The target is the bacterial glutamate mutase sigma subunit.

Target sequence: MQQRKIILGVAASDAHAVANHLIAHALRGIGYTVVNLGTCTPVEEFAEACREHPDAEAVVIGSLNGHIHEDLRDLAATKAEGAIRCPVIVGGNLSVGSKKDPAALERLYRLGVDRIVNDPAALPAVLDELRATRPVAEPLLAVS

Starting binder sequence: SPLENMTPADMAVARMMKGRLGEMIRNLPDDPKIHRFVLGMTELLREMVAEYDDELRRQLDGMIRELRAQ

The predicted pose of the binder on its target:
Amino acid sequence: MQQRKIILGVAASDAHAVANHLIAHALRGIGYTVVNLGTCTPVEEFAEACREHPDAEAVVIGSLNGHIHEDLRDLAATKAEGAIRCPVIVGGNLSVGSKKDPAALERLYRLGVDRIVNDPAALPAVLDELRATRPVAEPLLAVS
Amino acid sequence: SPLENMTPADMAVARMMKGRLGEMIRNLPDDPKIHRFVLGMTELLREMVAEYDDELRRQLDGMIRELRAQ
């Protein structure tokens, strides 16, 4: 029986453990294998985990401190090198930023984020959607 | 909790997570993996906040009971 595998962590400048533990345990509770990198996880560490786990279907990055743009500034280059080939999902308390600055969401897509999960409760549905289709990551403003 | 001390920011996230779980429970689709996901998240959150916020813990206990009745 093949289990679905997720690489999970909290962004490099973020030490919030609650979201990391909750999501990891919740995903494991619905049958996922979770490679949990913990808090304060830089993009390089996500890339290393992808190399160790080429069968991971997604990278899930939590962020609650509002610094996700800086924490992910190397993501686009890392994806261009082929070090992360699966969809990248960013979640946590991101909706606070989108209420104040919609351009912040667009910057995340330009950085290489494939999906933004404003509500962690929607994560299983997003994972199923991504598994069923390939994300259209690059045409942010062209997609209608 | 055997985990580290929760900051005020941690508790704010925990309260938000309880709220989102509550909404999922009210409209839970007929999907076993989602049901287990929501139940698992609710149980984990309850465990993490149990020694920090009695009201939140009791609310999460009620949500768990509701999920289990389904």

All structures, and all judgments of whether a mutation strengthens, weakens or preserves binding, are computed rather than measured.

## Variant 1: F37P

If F37P is tested, it is expected to come out far ahead of the starting sequence. The starting binder cannot be placed on the target with confidence, whereas the variant docks with P37, in its second helix, against target I30. Proline restricts the backbone and may alter how this helix sits, but one small contact does not explain so large a gain. F37P is carried forward in the parent sequence.

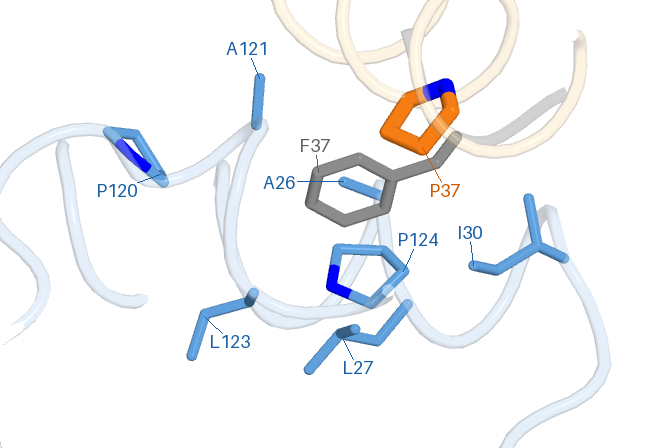
F37P beside target A26, I30 and P124, with the old side chain gray, the new one orange and target residues blue. Each close-up shows one of several predicted models, with close polar atoms joined by dashes; a bond that most other predictions lack is treated as absent in the text.

## Variant 2: D10E+L44H

D10E+L44H is flagged for a large predicted loss of affinity. In the first helix, D10 rests on target V18, while the longer E10 only grazes A17 and V18. In the second, H44 keeps leucine's contacts with target H21, L22 and H25, but brings a polar ring to a partly hydrophobic patch. Binder P2 also leaves the target. Either mutation could be responsible, and neither is kept.

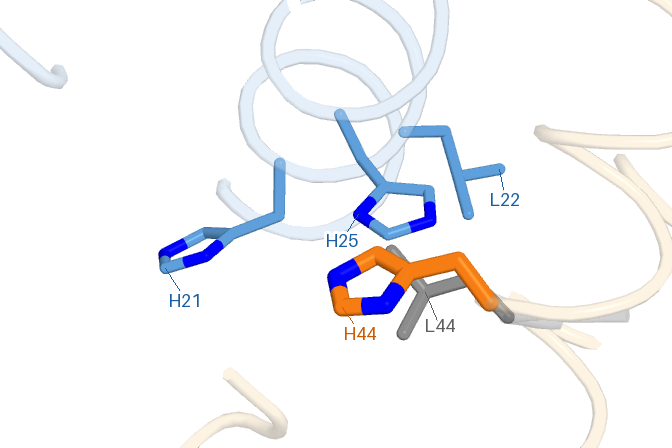
L44H with target H21, L22 and H25.

## Variant 3: P2F

With P2F, the complex is predicted to form less readily than with the parent sequence. P2, in the binder's N-terminal loop, lies against target A17, V18 and H21, whereas phenylalanine only brushes H21. The larger ring apparently fits this spot poorly, so proline stays.

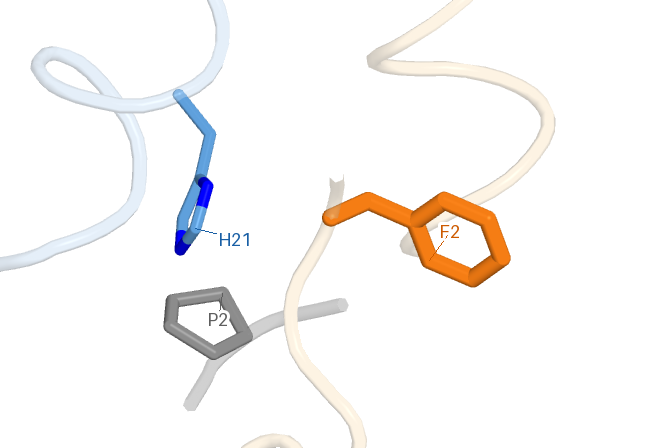
P2F near target H21, with the old binder laid onto the new pose.

## Variant 4: M16F+K33N

Predicted binding strength for M16F+K33N is lower than for the parent sequence. In the first helix, flexible M16 reaches target L64, but the more rigid F16 finds no lasting partner. In the second, K33 forms a salt bridge with target D128 while lying near the like-charged R4. N33 gives up both and only skims target I30 and P124. The two effects cannot be separated, and the pair is dropped.

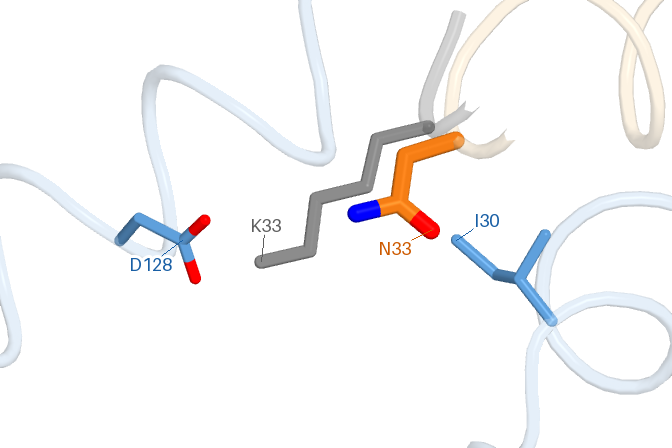
K33N with target I30 and D128.

## Variant 5: M48W

Judged against the parent sequence, the modelled hold of M48W on the target is much looser. M48, in the second helix, touches target H21 and L22, and tryptophan adds V18. However, binder P2 and M6 lose V18, and M16 loses target L64. The bulky indole probably displaces better-fitting neighbours, and it is not retained.

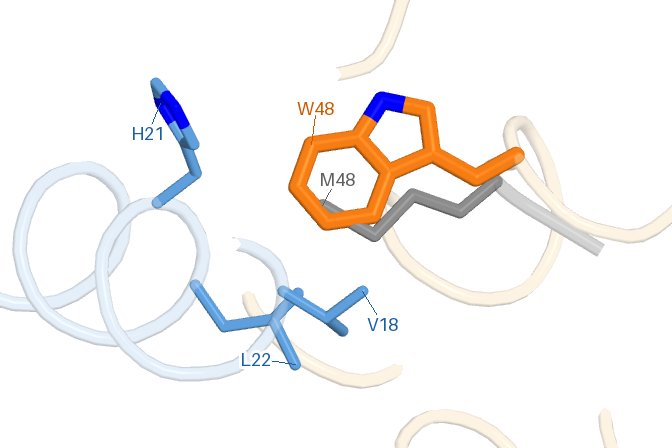
M48W with target V18, H21 and L22.

## Variant 6: V13E

If V13E is tested, it should come out ahead of the parent sequence, according to the prediction. This first-helix position still packs against target H16 and V18, and glutamate adds hydrogen bonds to the backbone of A17, V18 and A19. These residues begin a target helix, where free backbone NH groups and the helix dipole typically favor a carboxylate. Binder M17 also gains target A19, and I34 gains A121. V13E joins the parent sequence.

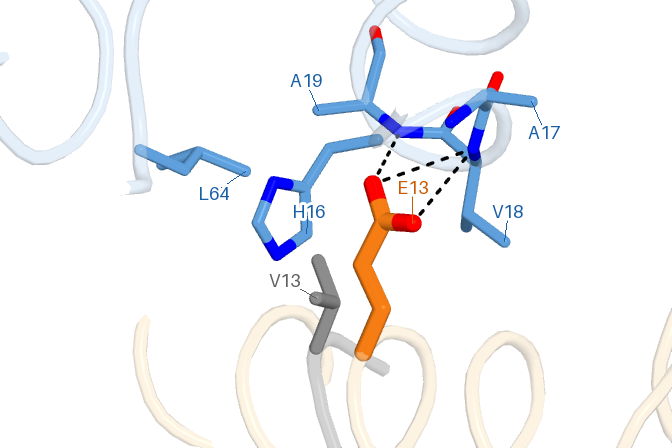
V13E with target H16, A17, V18 and A19.

## Variant 7: M6V+P37F

M6V+P37F is flagged for a steep drop in predicted affinity. In the parent sequence, loop residue M6 covers target V18, and P37 meets A26 and I30. The variant has no reliable docked arrangement. The shorter valine, the restored phenylalanine or their combination could be the cause, and the parent sequence stands.

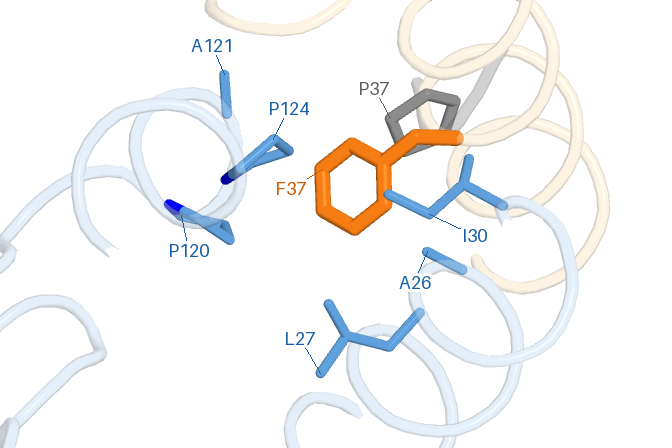
P37F with target A26, I30 and neighbouring residues.

## Variant 8: M48T

With M48T, the modelled complex forms about as readily as before. Threonine gives up methionine's contact with target H21, while binder L3 picks up V18 and M24 picks up A121. Together with M48W, this suggests that position 48 tolerates a smaller side chain much better than a larger one. The parent sequence keeps M48.

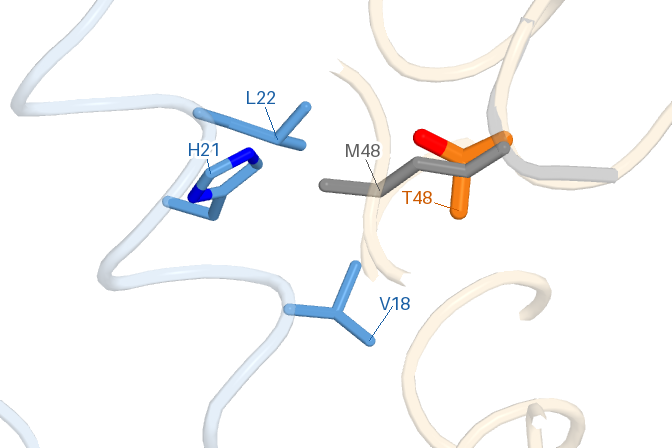
M48T near target V18, H21 and L22.

## Variant 9: D10F

Computed binding strength for D10F is below that of the parent sequence. Both side chains lie on target V18, so the aromatic ring gains no new partner. Binder M48 reaches V18, but L3 loses target H21 and M16 loses L64. Extra bulk here may unsettle the surrounding packing, and aspartate is retained.

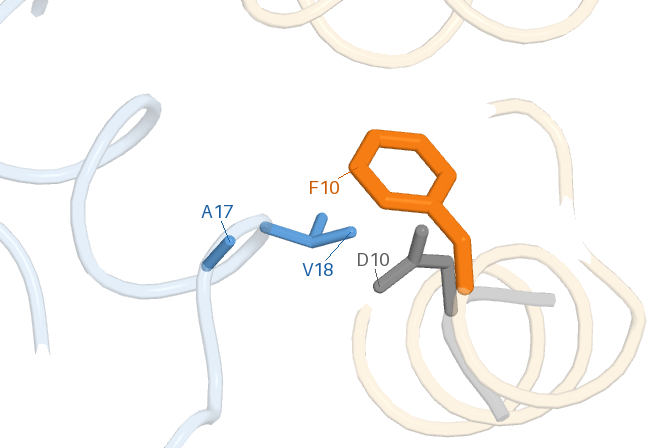
D10F with target A17 and V18.

## Variant 10: R36E

Relative to the parent sequence, the predicted hold of R36E is neither firmer nor looser. Arginine and glutamate both lean on target I30 from the second helix. The contact probably uses the aliphatic part of the side chain, leaving the charge unimportant. R36 stays.

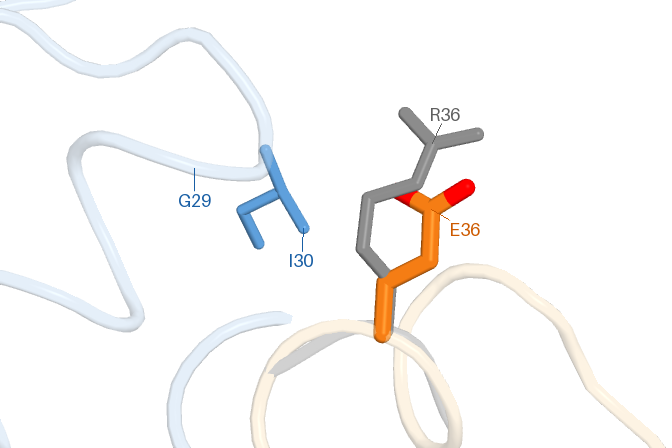
R36E with target G29 and I30.

## Variant 11: E13R

If E13R is tested, it is expected to fall behind the parent sequence. Arginine still packs against target H16 and V18, but trades the backbone hydrogen bonds to A17, V18 and A19 for bonding to the backbone of A15. Binder M17 also loses A19. A positively charged donor cannot accept bonds from backbone NH groups, which likely accounts for the loss. E13 is kept.

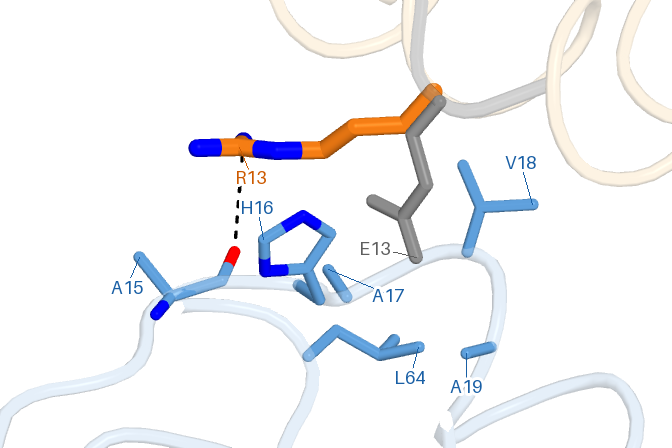
E13R with target A15, H16, A17, V18 and A19.

## Variant 12: E13D+P37F

E13D+P37F is flagged for a large computed loss of affinity. The binder shifts on the target, and D13 holds none of glutamate's contacts. F37 extends beyond target A26 and I30 to L27, A121 and P124, but binder L3, M16 and M17 lose target H21, L64 and A19, respectively. Aspartate may be too short to reach the target backbone, although this pairing does not isolate its effect. Neither mutation is kept.

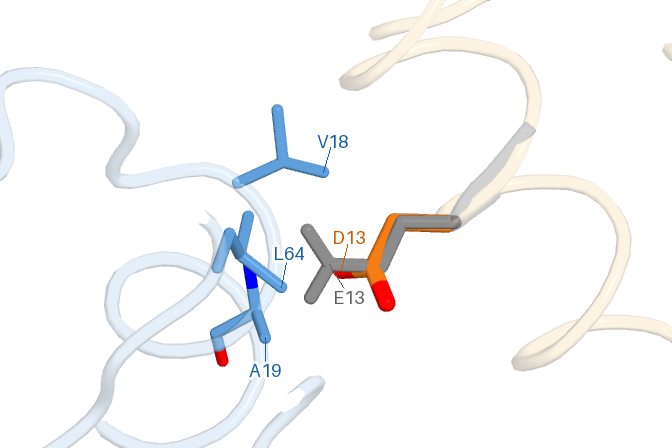
E13D near target V18, A19 and L64, with the old binder laid onto the new pose.

## Variant 13: R20H+L44W

With R20H+L44W, the complex is predicted to form less readily. R20, in the first helix, hydrogen-bonds to the backbone of target G92 and N118, whereas the shorter histidine makes no persistent contact. W44 touches the same target H21, L22 and H25 as leucine, while binder M16, I34 and P37 lose L64, A121 and I30, respectively. Lost reach, added bulk or both may matter, and the parent sequence is unchanged.

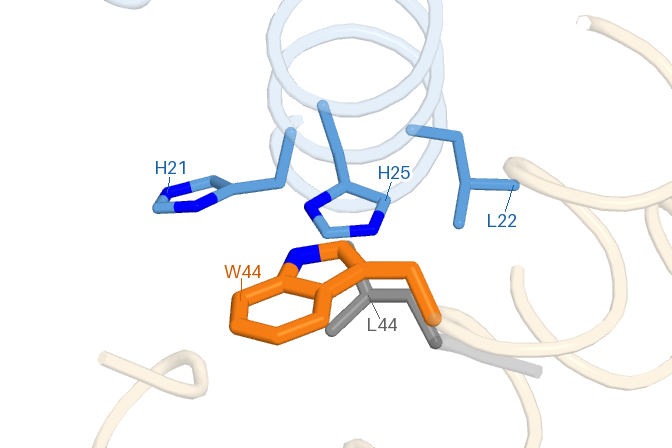
L44W with target H21, L22 and H25.

## Variant 14: P37F+D53S

Predicted binding strength for P37F+D53S is higher than for the parent sequence. Proline touches only target A26 and I30, while phenylalanine spreads across a hydrophobic patch that also includes L27, A121, L123 and P124. Binder position 53, in a loop, stays clear of the target as either aspartate or serine.

The broader packing is a plausible source of the gain, but an indirect effect of D53S cannot be excluded. F37 fares poorly in the starting sequence and alongside M6V or E13D, so its value seems to depend on the rest of the binder. Both mutations are carried forward.

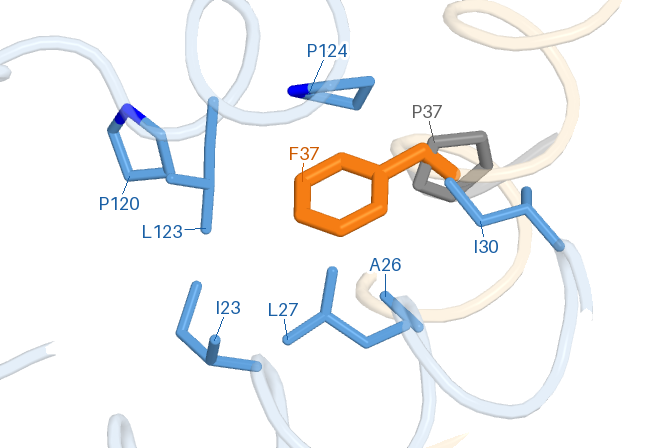
P37F with target A26, L27, I30, L123 and P124.

## Variant 15: K33V

Judged against the new parent sequence, the modelled hold of K33V is about the same. Valine keeps the contact with target I30 but removes both the salt bridge to D128 and the like-charge approach to R4. The attraction and repulsion may roughly cancel. K33 remains.

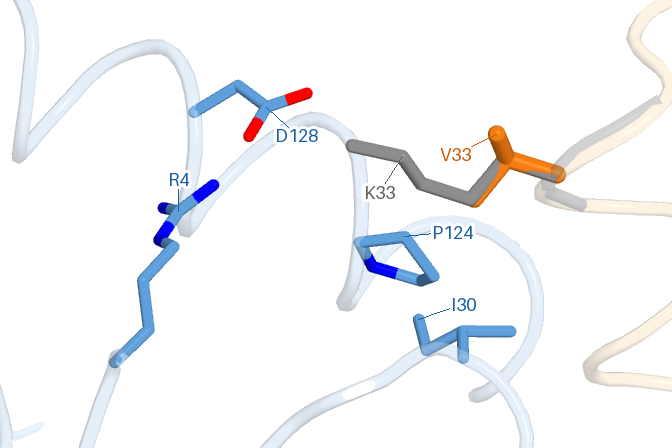
K33V with target R4, I30 and D128.

## Variant 16: R20M

If R20M is tested, it is expected to come out level with the parent sequence. Methionine exchanges the backbone hydrogen bonds to target G92 and N118 for packing on P120, which binder M41 relinquishes. Those bonds therefore appear dispensable, at least when another long side chain takes over. R20 is retained.

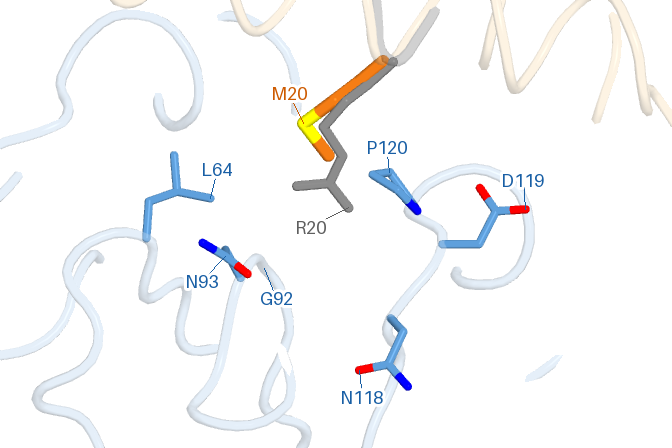
R20M with target G92, N118 and P120.

## Variant 17: I34V

I34V is flagged as likely neutral for predicted affinity. Both branched side chains meet target A121 from the second helix, so isoleucine's extra carbon seems to add little. The parent sequence keeps I34.

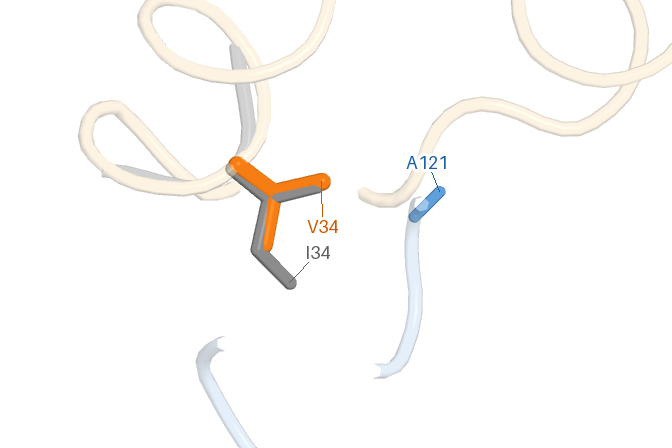
I34V with target A121.

## Variant 18: P2D

With P2D, the modelled complex forms about as readily as with the parent sequence. Aspartate abandons proline's contacts with target A17, V18 and H21, and binder M48 moves from H21 to V18. The proline contacts thus seem inessential, and the earlier P2F penalty may reflect bulk instead. P2 stays.

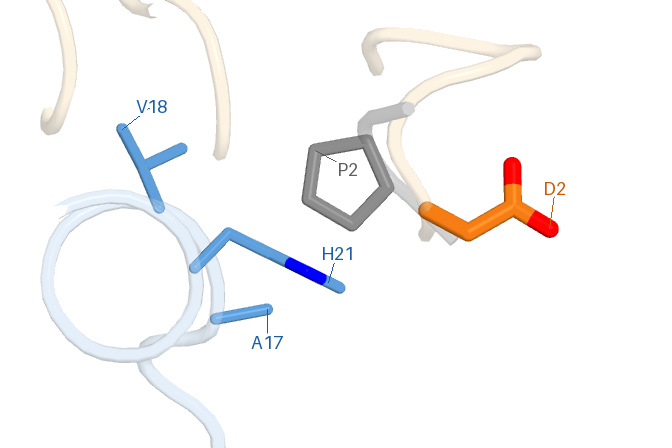
P2D near target A17, V18 and H21.

## Variant 19: M17H

Computed binding strength for M17H is level with that of the parent sequence. In the first helix, histidine keeps methionine's contacts with target A19 and L22 and adds V18. Meanwhile, binder E13 loses its hydrogen bond to target A17, and P2 loses A17 and V18. These changes may offset each other, and M17 is kept.

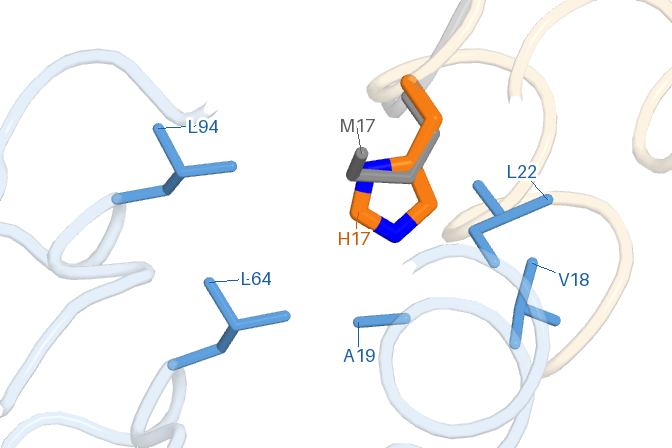
M17H with target V18, A19 and L22.

## Final design and target preferences

The best design overall is variant 14, which is predicted to bind far better than the starting sequence and has a confidently modelled interface. Because position 37 returns to phenylalanine, it differs from the start only by V13E+D53S.

Final binder sequence: SPLENMTPADMAEARMMKGRLGEMIRNLPDDPKIHRFVLGMTELLREMVAEYSDELRRQLDGMIRELRAQ

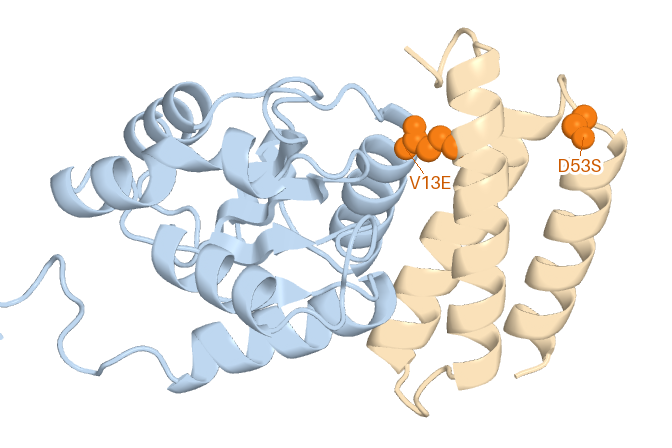
The final complex, with the target pale blue, the binder pale orange and side chains that differ from the start as orange spheres.

The predictions favor a binder with a polar anchor and close hydrophobic packing. The anchor is glutamate at binder position 13, hydrogen-bonded to the backbone of target A17, V18 and A19. It outperforms valine and arginine, and the only variant with aspartate loses these bonds. With E13, M6 and S53 present, phenylalanine at binder position 37 suits the patch formed by target A26, L27, I30, A121, L123 and P124. Medium-sized nonpolar binder residues complete the interface: M6 on target V18, M16 on L64, and M17, M41, L44 and L45 around L22, although M17H is tolerated and the others are not tested singly.

Binder positions 20, 33, 34 and 36 accept substitutions that still pack on the target, and the charges at 20, 33 and 36 appear optional. The predictions disfavor large aromatic residues at binder positions 2, 10 and 48, near target V18 and H21, where added bulk accompanies lost contacts. Replacing M6, M16 or L44 also calls for caution, though that evidence comes only from paired mutations.